Engineer: A tryptophan sits exposed on a strand of our target, a DUF2262 domain-containing protein from Pseudoglutamicibacter cumminsii, in a site rich in acidic residues.

The target: MNYEFHDFETLVEIPGEGQVRLILSDDLDAAYAPLSPEMTARIAEALEKAPEWLAVARQRIREEFPDGEEPELTSVCVLSEPPEPLRFGVSFWLAEDRDHGRGLQFAATETEGYTVVEYGGAEVAFY

The starting nanobody: QVQLQESGGGLVQAGGSLRLSCTVSGRTLRAFEMGWFRQAAGKGREFVAAMKRSSGSTYHTDSVKGRFTISKDSAKNTMYLQMNSLKPEDTAVYYCAHGVEYSPNNGEYFGLNWGQGTQVTVSS

Predicted complex (target, then binder):
Amino acid sequence: MNYEFHDFETLVEIPGEGQVRLILSDDLDAAYAPLSPEMTARIAEALEKAPEWLAVARQRIREEFPDGEEPELTSVCVLSEPPEPLRFGVSFWLAEDRDHGRGLQFAATETEGYTVVEYGGAEVAFY
Amino acid sequence: QVQLQESGGGLVQAGGSLRLSCTVSGRTLRAFEMGWFRQAAGKGREFVAAMKRSSGSTYHTDSVKGRFTISKDSAKNTMYLQMNSLKPEDTAVYYCAHGVEYSPNNGEYFGLNWGQGTQVTVSS
């Protein structure tokens, strides 16, 4: 509903994942002021649709680790603000690579789906 | 990508001090913590200390609290780990990490980008 950030981050509830760290990139104007209604609404929509992009993320990770345990979502990082299209990163802890985890960046598509823009270690979520 | 260079390791007697440095260059991670991890021979890599980029707040694993201090020099894009009252148990390869995350379900920290490490050996 309304998000109150401290030090560019807050905790949010994501269905099926529990409490997850939500981060605003420090190069966004939104990181230094109360969020606009437009920014709040698009963040809320992205979090509500988490089952969709989690499925995409976990399938991508499973391509690298087909027999791996389910990855743990640790952070969601907002990387853009209006008028730019939505872009956000997600980071995961992995049993298979406890030292690096994995990360993805997503962009919203024309069909309201989510496209993987970049995949790699967890740092990818924060570029 | 992100490039990390550790320095300052060496051999020191118990009770001594060392200062580790980590210089960061290349692609920038946004609004992110930096930290130190270490790996003793035959063990997994463990969290030592971290600092939030924005506020400068620091936190340390219990075994080094009060003995190790993490700090930064933003003008030099360098992070430091001051290690005092060193013990043989502190012997390890120390790694700088640009980015520190936490897994509450597994109770562990993990780093995002790592340097090659610097050896610290504390003799009795």

Analyst: Every structure and binding effect here is a computational prediction, not a measurement. Numbering runs sequentially along each chain, without an antibody scheme. Mutations are the binder's, and the residues they touch are the target's.

Engineer: What about S54Y with L112A?

Analyst: Ser54 in CDR2 rests on Phe8, and Leu112 in CDR3 on Ala122, Glu123 and Phe126. Predicted binding is improved, making this variant the incumbent, the design to beat. Tyrosine adds Tyr32 while alanine gives up Phe126; either mutation could be responsible.

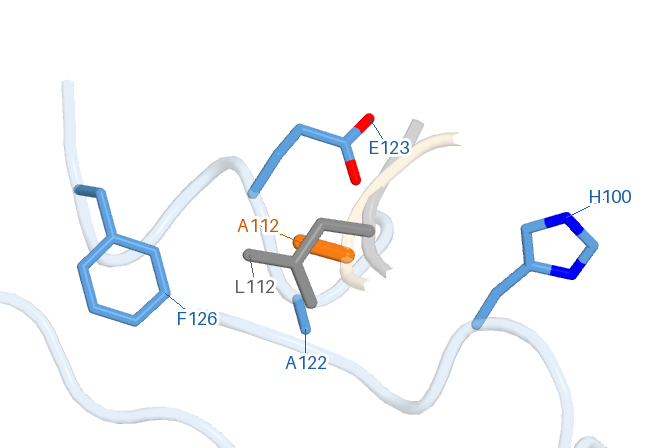
L112A near Ala122, Glu123 and Phe126, with the old side chain gray, the new orange and target residues blue. In every panel, a dashed line is a polar contact in that particular model; the text goes by what most predictions agree on, which may be fewer bonds.

Engineer: A31Y, P104Y and A112S?

Analyst: Ala31 grazes Asp26, Pro104 grazes Glu72, and Ala112 meets Ala122 and Glu123. Predicted binding is essentially unchanged, so the incumbent stays. Tyr31 reaches Phe8, Ile23 and Phe126 and hydrogen-bonds to Glu9 and Arg21, Tyr104 finds Leu11 and Gln19, and Ser112 bonds to Glu123's backbone. The extra contacts bring no evident benefit.

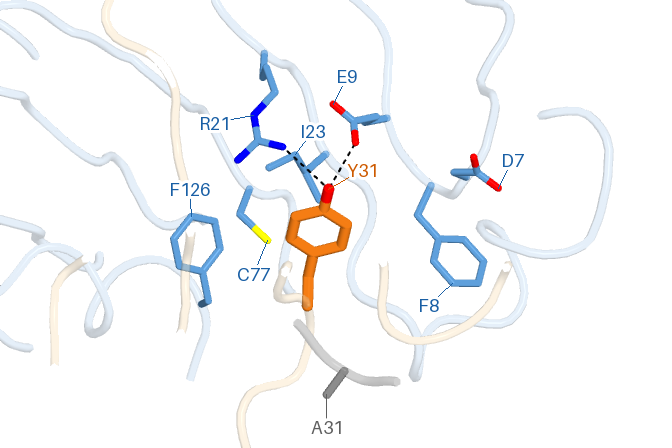
A31Y near target Phe8, Glu9, Arg21 and Ile23.

Engineer: Y54S with E101A?

Analyst: Tyr54 lies against Phe8 and Tyr32. Glu101 in CDR3 hydrogen-bonds to Thr74, Ser75 and Ser91 and touches Phe126. The variant comes out behind in the prediction. Ser54 keeps Phe8 and bonds to Asp26, but Ala101 only brushes Arg21. Losing the glutamate's polar network is the likely cost.

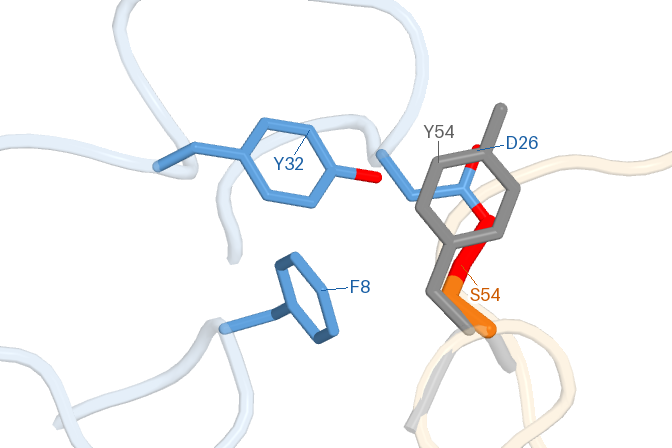
Y54S near target Phe8, Asp26 and Tyr32, with the old binder laid onto the new pose.

Engineer: F110L and G111L?

Analyst: In CDR3, Phe110 nestles against Thr74, Phe92, Trp93 and His100, while Gly111 skims Asp99 and His100. The modelled interface deteriorates sharply. Leu110 retains only Trp93 and His100, Leu111 adds nothing, and binder Trp114 loses its bond to Asp99. Leucine may fill the aromatic ring's place poorly, or crowd position 111.

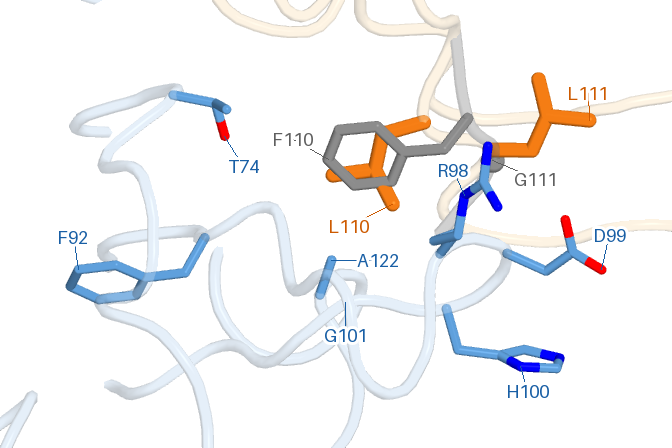
F110L and G111L near target Thr74, Phe92, Asp99 and His100.

Engineer: How do R27Q and E101Y fare?

Analyst: Arg27 in CDR1 leans on Tyr127, and Glu101 bonds to Thr74, Ser75 and Ser91. The pair is computed to be strongly unfavorable. No reliable pose emerges, so new contacts are unknown; tyrosine may be too bulky for the glutamate's niche.

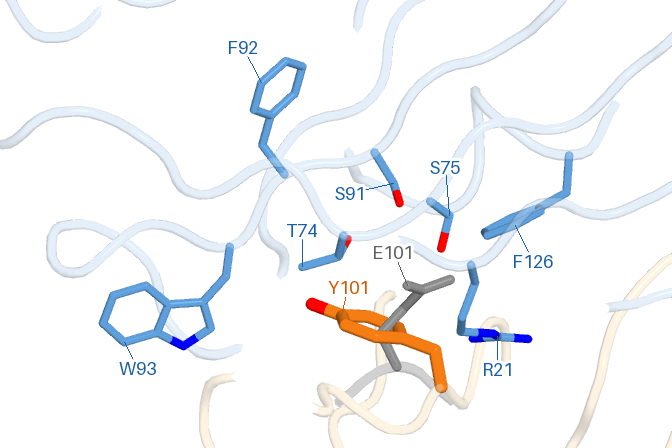
E101Y with target Arg21, Thr74, Ser75 and Ser91.

Engineer: S103A with G111A?

Analyst: Ser103 hydrogen-bonds to Glu72 and touches Trp93; Gly111 has little contact with Asp99 and His100. The modelled interface improves, and both mutations carry forward. Ala103 sits against Glu72 and Trp93, and Ala111 forms a backbone-to-backbone hydrogen bond with Asp99. Alanine may steady the loop where glycine is flexible and leucine bulky, though neither mutation is isolated.

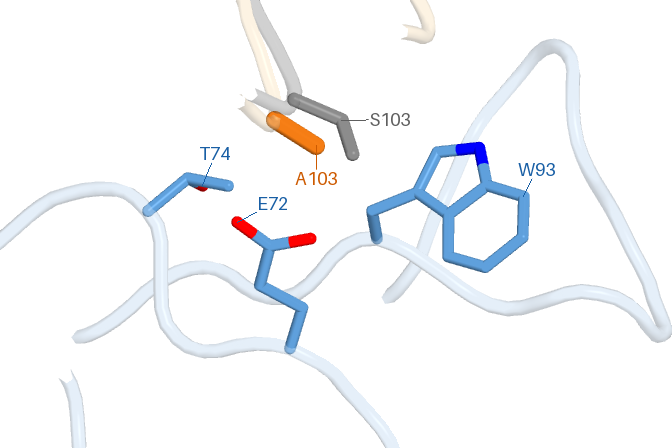
S103A near target Glu72, Thr74 and Trp93.

Engineer: A31V and N113Y?

Analyst: Ala31 now touches Phe8, and Asn113 hardly reaches Glu123. Predicted binding stays level, and neither is kept. Valine adds Ile23 and tyrosine rests on Glu123, but enlarging position 31 again brings no apparent gain.

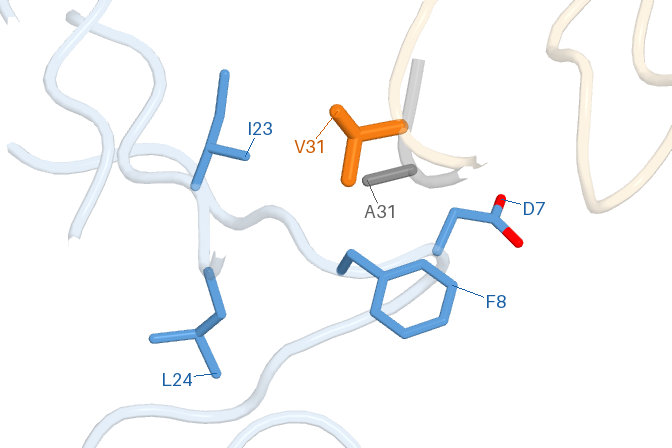
A31V near target Phe8 and Ile23.

Engineer: T28E with R30D, in CDR1?

Analyst: Thr28 grazes Asp26, while Arg30 makes a salt bridge with it and bonds to Tyr32. The prediction is a tie, leaving the incumbent in place. Neither new acid holds a steady contact. Gains elsewhere, including binder Val2 and Phe32 against Tyr127, may compensate.

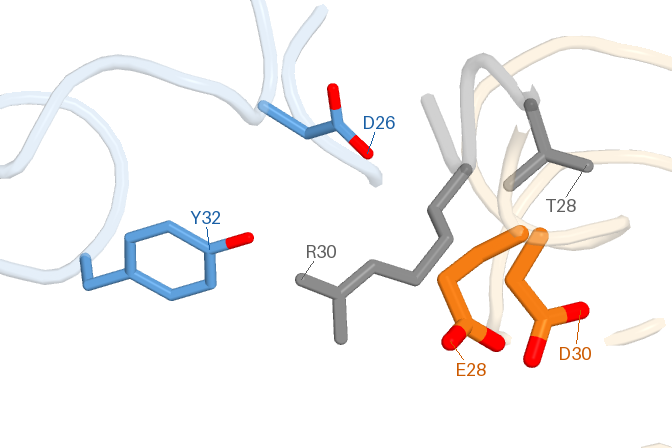
R30D and T28E near target Asp26 and Tyr32.

Engineer: R27K and F32W?

Analyst: Arg27 pairs with Asp27 and leans on Tyr127; Phe32 touches Ile23 and Phe126. Expected affinity is about the same, so the incumbent holds. Lysine preserves the charge and both partners, while tryptophan keeps Phe126, which plausibly explains the tolerance.

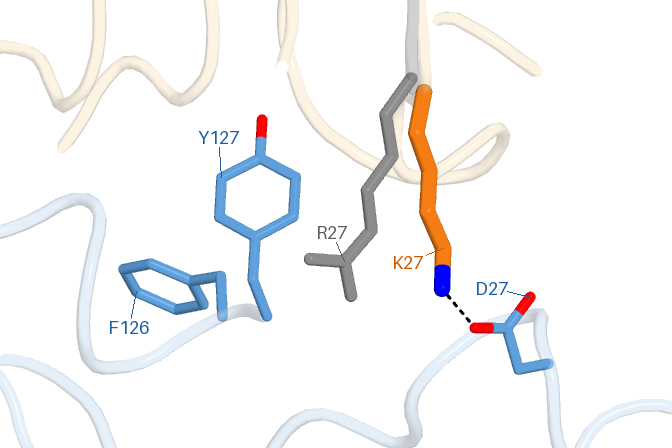
R27K near target Asp27, Phe126 and Tyr127.

Engineer: V100D with N113Y?

Analyst: Val100 in CDR3 bonds through its backbone to Arg21, and Asn113 brushes Glu123. Predicted binding is greatly reduced, with no dependable pose. Since N113Y is tolerated alongside A31V, suspicion falls on the aspartate, whose charge may disturb the loop.

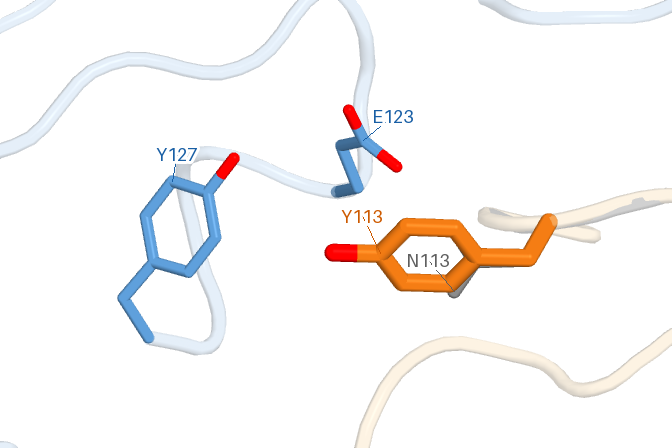
N113Y near target Glu123 and Tyr127, with the variant laid onto the earlier design's pose.

Engineer: Y54S and E108G?

Analyst: Tyr54 rests on Phe8, and Glu108 on Trp93. Predicted binding is effectively unchanged, and the variant is set aside. Ser54 hydrogen-bonds to Asp7, while Gly108 almost leaves Trp93. Neither old side chain looks essential, which points to E101A in the earlier loss with Y54S.

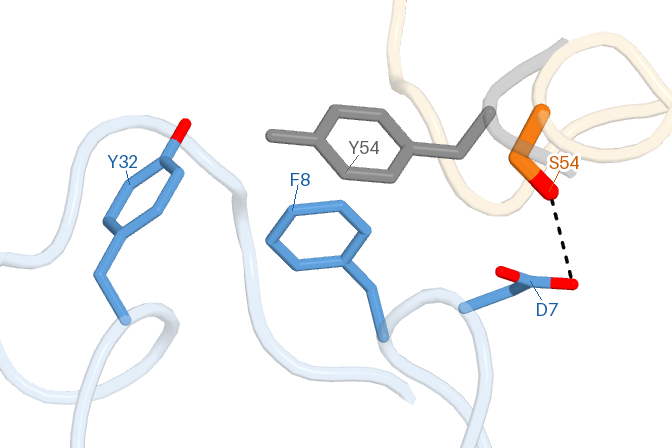
Y54S near target Asp7, Phe8 and Tyr32.

Engineer: R27K, F32M and N113R?

Analyst: Arg27 holds Asp27 and Tyr127, Phe32 meets Ile23 and Phe126, and Asn113 skims Glu123. The variant draws level in the prediction and is not adopted. Lys27 has no stable partner, Met32 shifts to Phe8, and Arg113 forms a salt bridge with Glu123. Gains and losses may cancel.

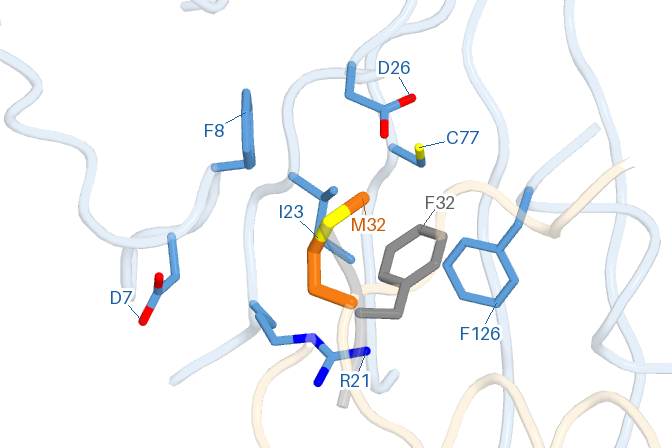
F32M near target Phe8, Ile23 and Phe126.

Engineer: K52R, E101L and A103D?

Analyst: Lys52 pairs with Glu9, Glu101 with Arg21 and its hydroxyl partners, and Ala103 touches Glu72 and Trp93. The combination is expected to reduce affinity. Arg52 bridges Asp7 and Glu9, but Leu101 keeps only Phe126. Asp103 puts negative charge beside Glu72, which loses its bonds to binder Asn105 and Asn106. Repulsion and the missing glutamate could both contribute.

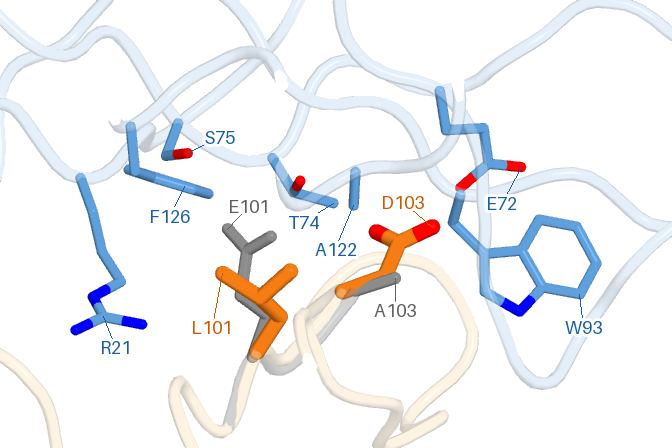
E101L and A103D near target Arg21, Glu72, Thr74 and Trp93.

Engineer: R30P with F110G?

Analyst: Arg30 engages Asp26 and Tyr32; Phe110 contacts Thr74, Phe92, Trp93, Asp99, Gly101 and Ala122. This comes out far behind in the prediction. Pro30 touches Phe8 and Asp26, while Gly110 merely grazes Arg98. With R30D tolerated earlier, the missing aromatic ring is the likelier cause, though proline may also strain CDR1.

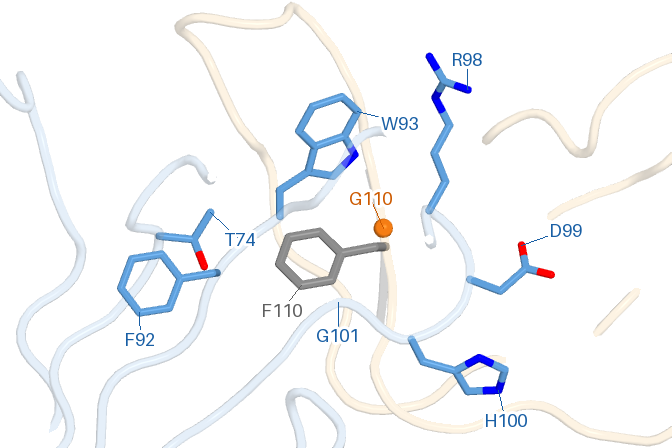
F110G near target Thr74, Phe92, Trp93 and Arg98.

Engineer: F32L, E33P and Y54S?

Analyst: Phe32 touches Ile23 and Phe126, Glu33 lies near the like-charged Glu9, and Tyr54 rests on Phe8. The trio is computed to be favorable and joins the incumbent. Leu32 keeps Phe126, Pro33 brushes Arg21, and Ser54 bonds to Asp7 while retaining Phe8. Relieved repulsion or a stiffer CDR1 may help, but the credit cannot be divided.

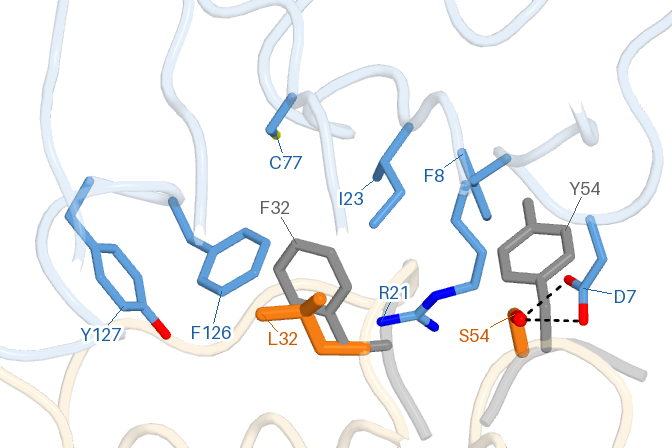
F32L and Y54S near target Asp7, Phe8, Ile23 and Phe126.

Engineer: R53L and G107N?

Analyst: Neither Arg53 in CDR2 nor Gly107 in CDR3 holds a lasting contact. Predicted binding barely moves, and the incumbent remains. The replacements also stay off the target, which probably explains it.

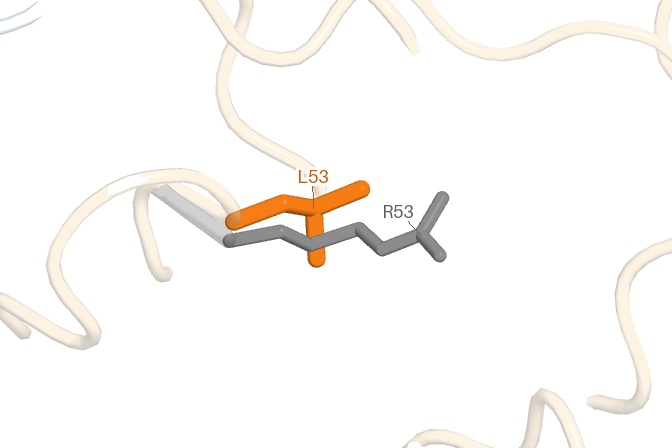
R53L, with no target residue close enough to draw.

Engineer: Which design is best overall?

Analyst: The one carrying F32L, E33P, S103A, G111A and L112A, with position 54 back to serine. It comes out far ahead of the start in the prediction, with a confidently modelled interface.

Its sequence: QVQLQESGGGLVQAGGSLRLSCTVSGRTLRALPMGWFRQAAGKGREFVAAMKRSSGSTYHTDSVKGRFTISKDSAKNTMYLQMNSLKPEDTAVYYCAHGVEYAPNNGEYFAANWGQGTQVTVSS

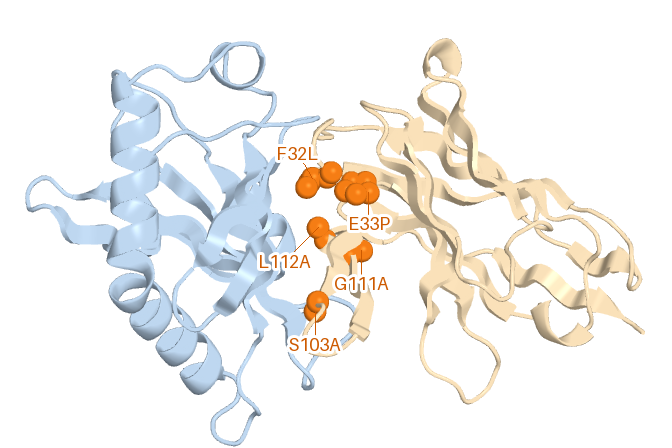
The final complex, with the target pale blue, the binder pale orange and side chains differing from the start as orange spheres.

Engineer: What does this target want from a binder?

Analyst: The predictions favor two apparent anchors in CDR3: a glutamate at 101, meeting target Arg21, Thr74, Ser75 and Ser91, and a phenylalanine at 110, against Phe92 and Trp93. Around them they favor alanine at 103, 111 and 112, and keeping Val100. Binder Leu32, Pro33 and Ser54 do well together, with Lys52 facing target Asp7 and Glu9, while positions 27, 30, 31 and 113 seem more forgiving. They argue against replacing either anchor and, less certainly because those mutations come in combinations, against acids at 100 or 103 and bulk at 111.